# Shaping a minibinder against a terminase small subunit

A histidine on a loop between two helices marks this site on the terminase small subunit of Paraburkholderia. The flanking helices offer leucines and methionines among charged and polar side chains. A 90-residue minibinder meets this surface with its first and third helices.

Target sequence: MSKPAEAPFMNPRLSVKPAEYKRLAGEVLETTRTYVERLSSLAMLARTLRIGIAMNHCDRRDQMLLAELLERTAHQYETEANIERGKMTVVMADAEEAESNAARRRKGLGESVAPRTRTRRKVGASVTALA

Starting binder: MSEEKKEKIAASIENQKLLLTVAIPQTIANVAAASGGDGEILKMLEEVAEEAKKLQKRLEEVEKNIGDDADEKLGEIHKEIVSLVEKLLQ

Backbone model:
Amino acid sequence: MSKPAEAPFMNPRLSVKPAEYKRLAGEVLETTRTYVERLSSLAMLARTLRIGIAMNHCDRRDQMLLAELLERTAHQYETEANIERGKMTVVMADAEEAESNAARRRKGLGESVAPRTRTRRKVGASVTALA
Amino acid sequence: MSEEKKEKIAASIENQKLLLTVAIPQTIANVAAASGGDGEILKMLEEVAEEAKKLQKRLEEVEKNIGDDADEKLGEIHKEIVSLVEKLLQ
Repeated sequence: MSKPAEAPFMNPRLSVKPAEYKRLAGEVLETTRTYVERLSSLAMLARTLRIGIAMNHCDRRDQMLLAELLERTAHQYETEANIERGKMTVVMADAEEAESNAARRRKGLGESVAPRTRTRRKVGASVTALA
Repeated sequence: MSEEKKEKIAASIENQKLLLTVAIPQTIANVAAASGGDGEILKMLEEVAEEAKKLQKRLEEVEKNIGDDADEKLGEIHKEIVSLVEKLLQ
């Protein structure tokens, strides 16, 4: 008796072990938290500029300096986000290569191991999910 | 002092608190990250952080004792805050 429970716990879309999946999900979550914090910071900078203008505490030079700060901060966050996106692109390419290599190994091992399609009861529901 | 003026003073205090406690520390961190470890830049950042702490204390004193000179004191603090921003943008 194979371990049917093993098949339901795998994530075939990612072809990764559960611990690796948890690690990757944690990295995505942390990146998302960072982006939320950065958007909140940009909104706060914009708010301080708006309030300064409304309260007439800023002359034009001061307004331009605060606007420059907002612009530089946004550019820095955009640059860092693009670097992170590039890292994810590499991770996706590596995952696609690993998935392709696993598929080739299954073919080399003799194919019909995965499809037990003779049990059909509409079956098909049996699962070739891992294949 | 009119109610309208009290509201403007409270909004100005809130704005300066955000600049001193969020905007300037955030900018210090951003400049430090871009500095490559340059010792002169890091020393300037430490000086800005210390000056910002002093301005925070002055702002707290204005908030505790809002008087007829509050608008003048807030204007002086604001100009010093912008001077710190100017140093960070160099």

All structures and outcomes here are computed rather than measured, and each change in binding reflects how a structure prediction model rates that mutant's interface. Every substitution is in the binder. Each mutant is built on the working design, initially the starting binder, and replaces it only by ranking higher.

## 1. Q26->H and E86->K

Q26, on helix 1, hydrogen-bonds to target S41 and Y77. E86, on helix 3, forms a salt bridge with target R61 and rests against L65. The double mutant ranks far lower and cannot be placed reliably on the target. Lysine may repel R61, but the effects of the two substitutions cannot be separated.

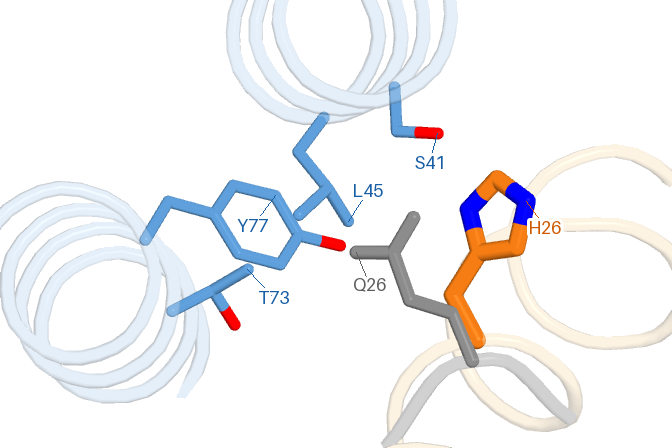
Q26->H near target S41, L45, T73 and Y77, with the old side chain gray, the new one orange and target residues blue. These views use one predicted model apiece and draw its polar contacts as dashes; the text counts only contacts that most of the models share.

## 2. S83->N

S83, on helix 3, has no consistent contact with the target. With asparagine, predicted affinity is much higher, and this mutant becomes the working design. N83 hydrogen-bonds to target R61, probably because its amide reaches farther than serine's hydroxyl. Elsewhere, binder N15 gains a hydrogen bond to the backbone of target T48, binder D71 gains one to H57, and binder A23 meets M44.

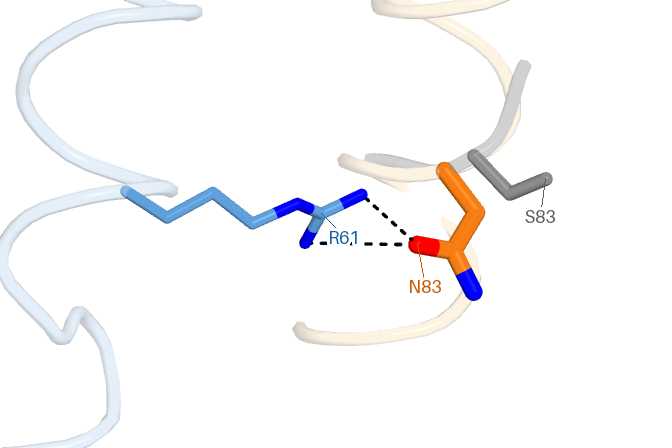
S83->N beside target R61.

## 3. K8->L

K8, on helix 1, lies against target M55. The modelled interface deteriorates when leucine replaces it. L8 still touches M55, and the backbone of binder D71 gains a hydrogen bond to H57, but binder S12 and N15 lose theirs to H57 and T48. The local contact does not explain the decline.

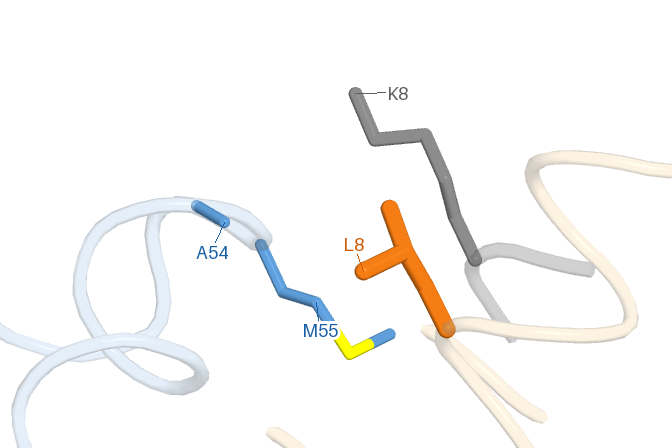
K8->L beside target A54 and M55.

## 4. N15->A and H78->M

N15, on helix 1, touches target T48 and I51 and hydrogen-bonds to the T48 backbone. H78, on helix 3, lies against target H57 and C58 and bonds to the H57 backbone. The mutant ranks higher, so both substitutions are carried forward.

A15 retains contact with T48, and M78 with H57 and C58, without the old hydrogen bonds. The backbone of binder D71 gains a bond to H57, while binder S12 loses its own. Flexible, nonpolar methionine may fit the loop better, and alanine favors a helix, but neither can be credited alone.

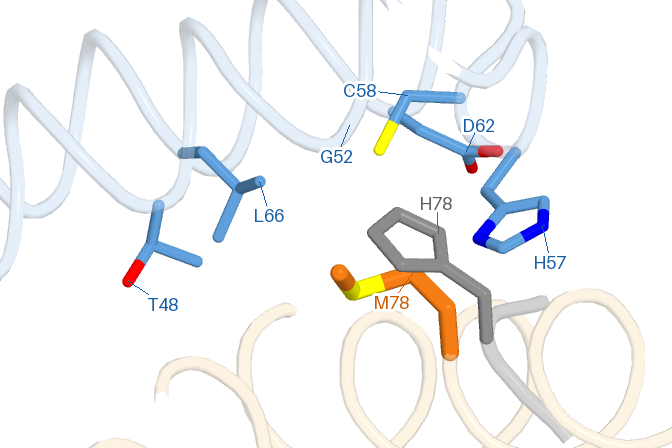
H78->M among target T48, H57, C58, D62 and L66.

## 5. A15->L

A15 sits against target T48. Leucine leaves predicted affinity about the same, so alanine stays. L15 contacts target R47 and I51 instead, which suggests an even exchange of one packing surface for another.

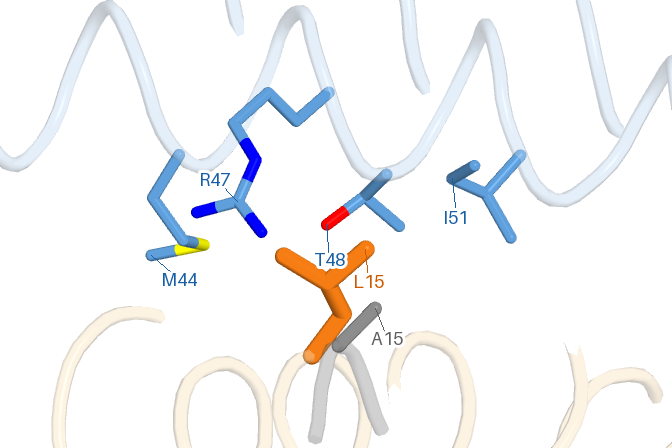
A15->L near target M44, R47, T48 and I51.

## 6. D71->H

D71, on helix 3, hydrogen-bonds to target H57 through both side chain and backbone. The ranking hardly moves. H71 keeps the backbone bond, leans on H57 and bonds to the backbone of target M55, while the backbone of binder G75 also bonds to H57. These appear to be comparable ways of holding the loop.

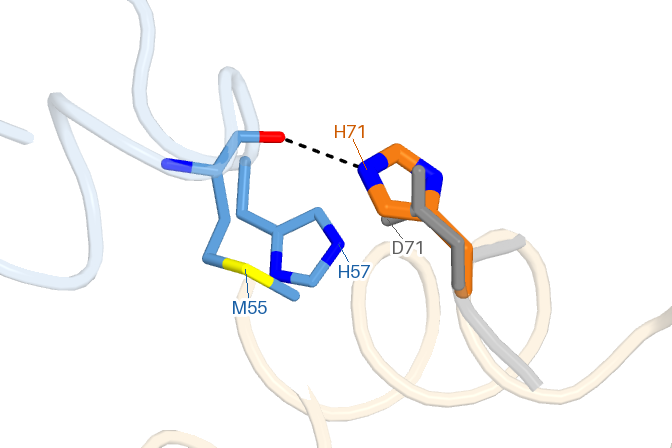
D71->H beside target M55 and H57.

## 7. E14->D

E14, on helix 1, forms a salt bridge with target R47. Predicted affinity is essentially unchanged. The shorter aspartate makes no lasting contact, and binder N83 also loses its bond to R61. The salt bridge therefore seems dispensable, and the N83 bond may not be the whole explanation for mutant 2.

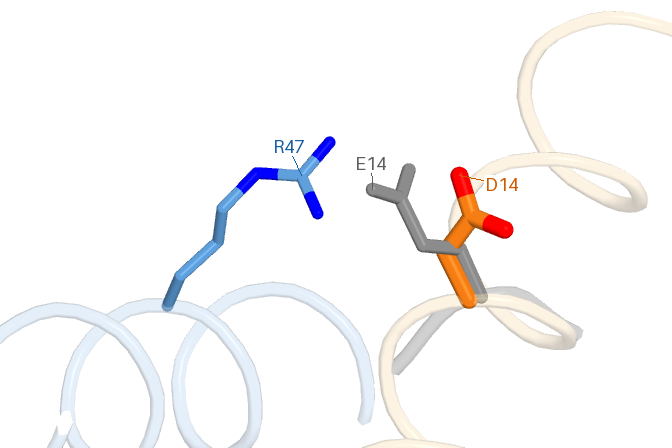
E14->D beside target R47.

## 8. A11->S

A11, on helix 1, only grazes target I51 in the working design. The serine mutant ranks about level with it. S11 brushes target R47 and I51, and its hydroxyl finds no hydrogen-bond partner there, which probably explains the lack of effect.

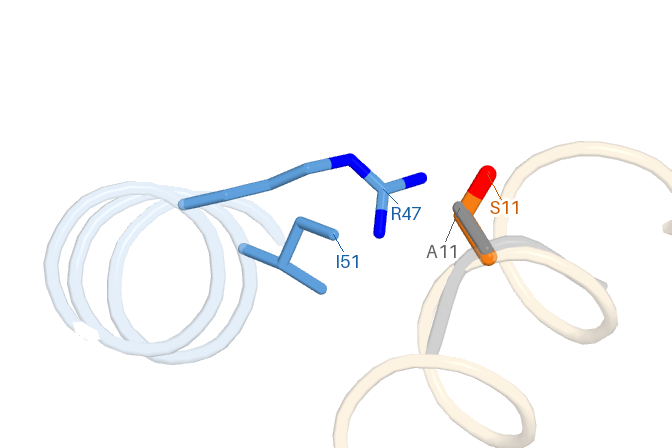
A11->S near target R47 and I51.

## 9. V82->Y

V82, on helix 3, nestles among target D62, L65 and L66. With tyrosine, the modelled interface deteriorates sharply. Y82 keeps only D62, and binder M78 loses contact with H57 and C58. The ring is probably too large for this space and disturbs the neighboring packing.

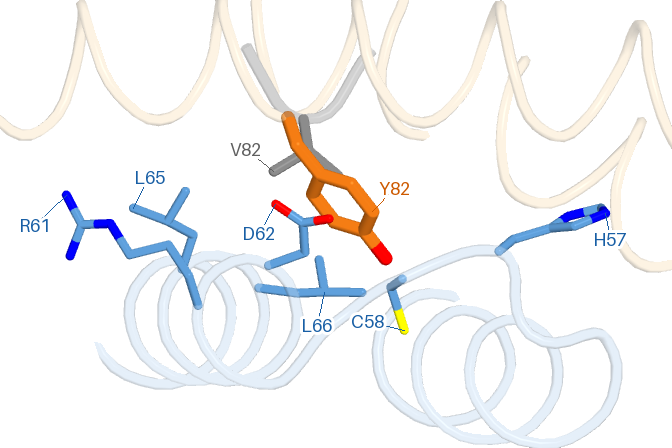
V82->Y among target H57, C58, R61, D62, L65 and L66.

## 10. L74->I and E86->G

On helix 3, L74 skims target H57, while E86 pairs with R61 and touches L65. Together the substitutions make little difference to predicted affinity. I74 settles against H57 and binder Q26 against Y77, whereas G86 gives up the salt bridge and most of the L65 contact. Either that bridge matters little or the gains offset its loss.

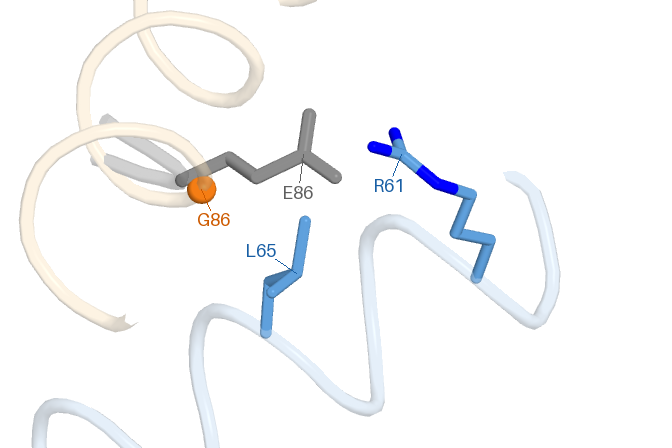
E86->G beside target R61 and L65.

## 11. A15->Y and K79->Y

A15 touches target T48, and K79, on helix 3, forms salt bridges with target D59 and D62. Predicted affinity is far lower, and no dependable binding arrangement emerges. Tyrosine may crowd position 15, even though leucine fits, or the acidic patch may need the lysine's charge. This mutant cannot distinguish the two.

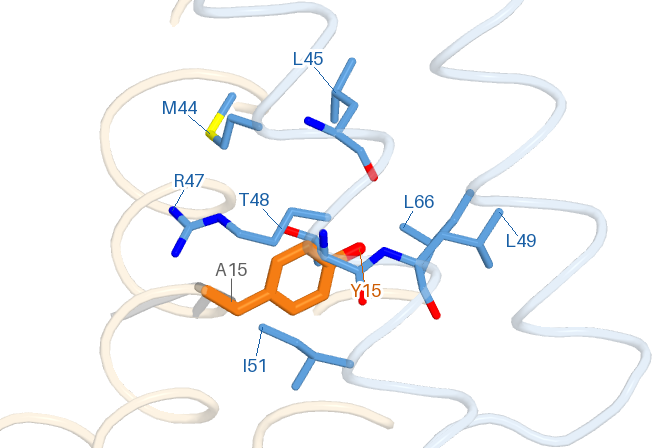
A15->Y, laid onto the earlier design's pose, near target M44, R47, T48 and I51.

## 12. L19->Q

L19, on helix 1, rests on target T48. The mutant ranks about the same. Q19 hydrogen-bonds to T48, and nearby contacts rearrange: binder M78 replaces A15 against T48, and binder N30 replaces Q26 in bonding to Y77. Threonine carries both a methyl and a hydroxyl, which may let it accept either kind of partner.

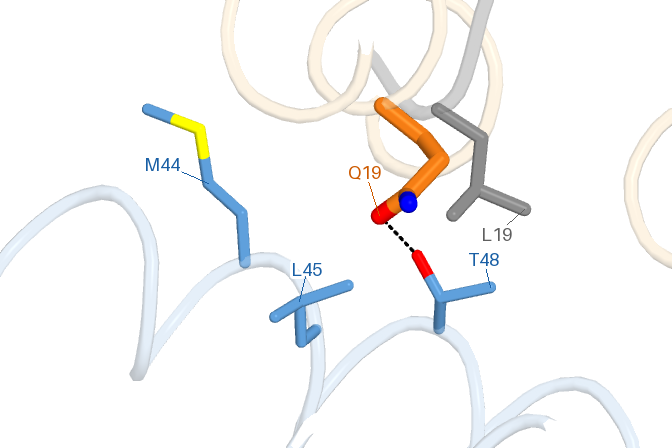
L19->Q near target M44, L45 and T48.

## 13. G75->D

G75, on helix 3, makes only glancing contact with target H57. The aspartate mutant ranks much lower. D75 hardly engages H57 either, while binder D71 loses its hydrogen bonds to that histidine and binder S12 loses contact with M55. Glycine's lack of a side chain probably leaves room for the loop to approach.

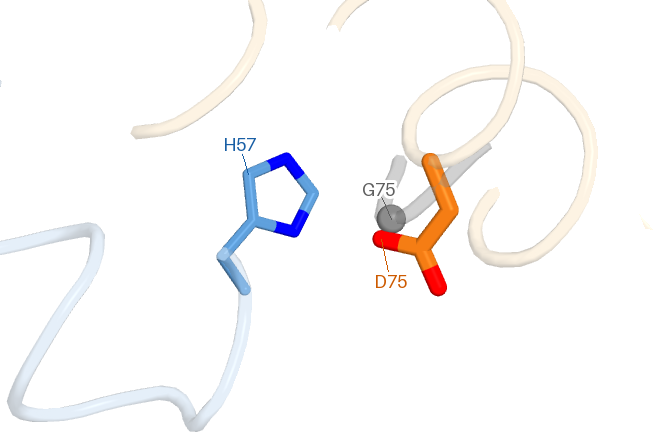
G75->D beside target H57.

## 14. V82->F

V82 contacts target D62, L65 and L66. With phenylalanine, predicted affinity is much lower. F82 keeps those partners and reaches target C58, which binder M78 no longer touches. Both aromatic substitutions here separate M78 from C58, so bulk is a likelier cause than tyrosine's hydroxyl.

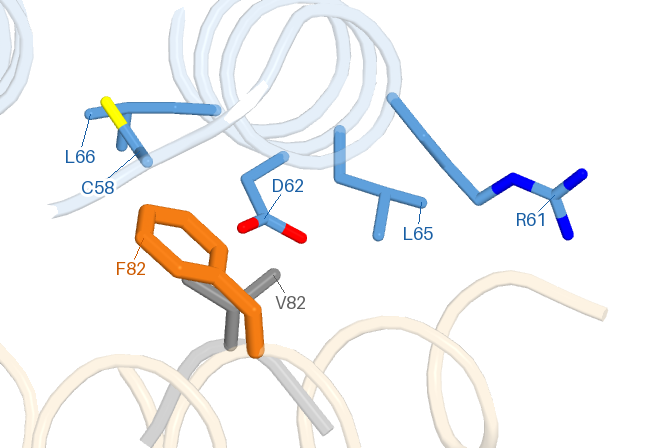
V82->F among target C58, R61, D62, L65 and L66.

## 15. L19->H

L19 offers target T48 a nonpolar surface. With histidine, the modelled interface neither improves nor deteriorates appreciably. H19 both touches and hydrogen-bonds to T48, while contacts elsewhere are gained and lost. As with glutamine, a polar partner seems to serve this threonine about as well as leucine does.

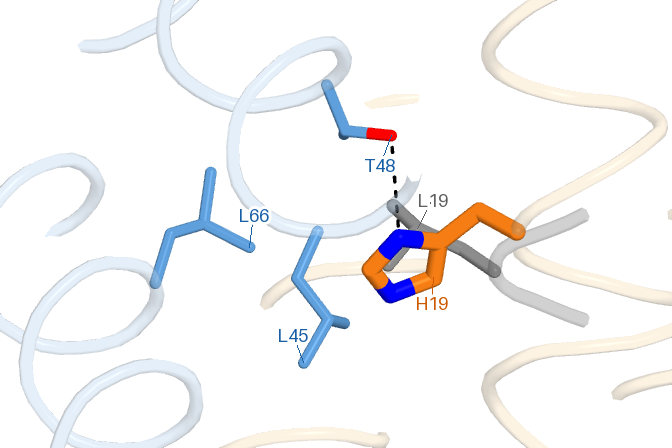
L19->H near target L45, T48 and L66.

## 16. L18->F

L18, on helix 1, lies against target M44. The modelled interface improves, and phenylalanine joins the working design. F18 spans target S41, M44 and L45, and binder Q26 now also presses against Y77. The broad ring probably covers more of this largely nonpolar patch than leucine can.

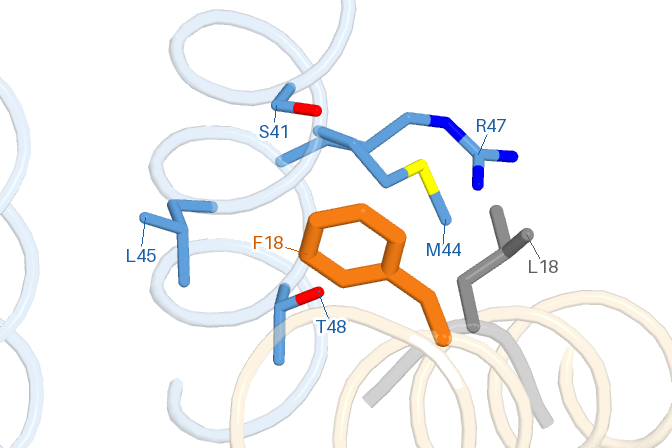
L18->F near target S41, M44, L45, R47 and T48.

## 17. Q26->N

Q26 touches target Y77 and hydrogen-bonds to it. Predicted affinity holds roughly steady. The shorter asparagine loses the bond and only just reaches Y77, suggesting that this contact contributes little.

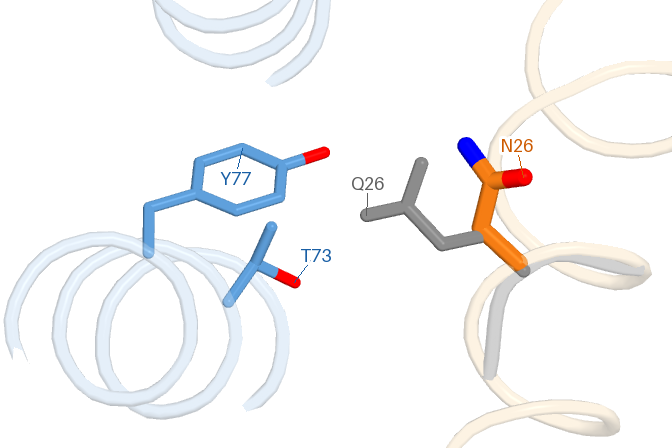
Q26->N beside target T73 and Y77.

## 18. A15->S and Q26->I

A15 meets target T48, while Q26 bonds to and rests on target Y77. This mutant ranks alongside the working design and is not adopted. S15 preserves the T48 contact, and I26 merely brushes Y77. Unless opposing effects cancel, serine can stand in for alanine and the Y77 bond is again dispensable.

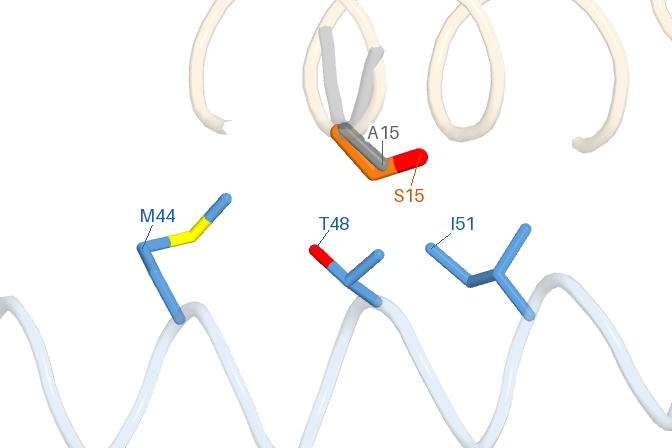
A15->S near target M44, T48 and I51.

## What the target asks of a binder

The best design carries N15->A, L18->F, H78->M and S83->N. It ranks far higher than the starting binder, and its interface is predicted with confidence.

Final binder: MSEEKKEKIAASIEAQKFLLTVAIPQTIANVAAASGGDGEILKMLEEVAEEAKKLQKRLEEVEKNIGDDADEKLGEIMKEIVNLVEKLLQ

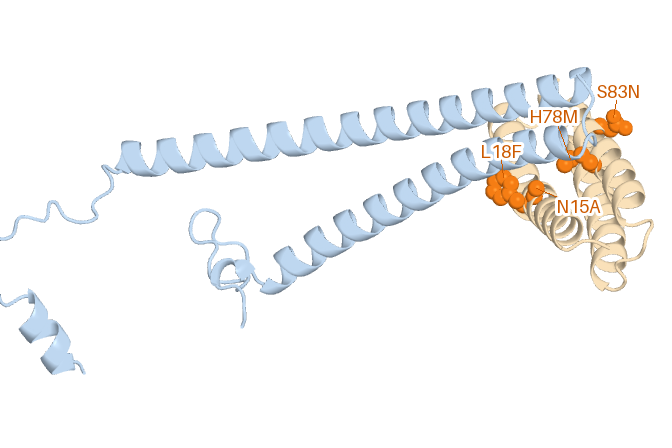
The whole final complex, with the target pale blue, the binder pale orange and the side chains that differ from the start as orange spheres.

On binder helix 3, the predictions favor a close fit to the target's H57 loop and the helix that follows. That means glycine at 75, compact valine at 82 against D62, L65 and L66, and asparagine at 83 within reach of R61. Position 71 can hydrogen-bond to the loop with aspartate or histidine. Methionine at 78 is favored in combination with alanine at 15. Binder V85 and L89 cover target L69, although their importance is untested.

On helix 1, the predictions favor phenylalanine at 18 over target M44 and L45, and lysine rather than leucine at 8. Positions 11, 14 and 19 tolerate the substitutions tried, and 15 and 26 accept some variety.

The clearest things to avoid are aromatic rings at 82 and aspartate at 75. Q26->H with E86->K, and A15->Y with K79->Y, also give far lower predicted affinity, but are tested only as pairs. The cautious choice is to keep lysine at 79 facing target D59 and D62, and to avoid a positive charge at 86 beside target R61.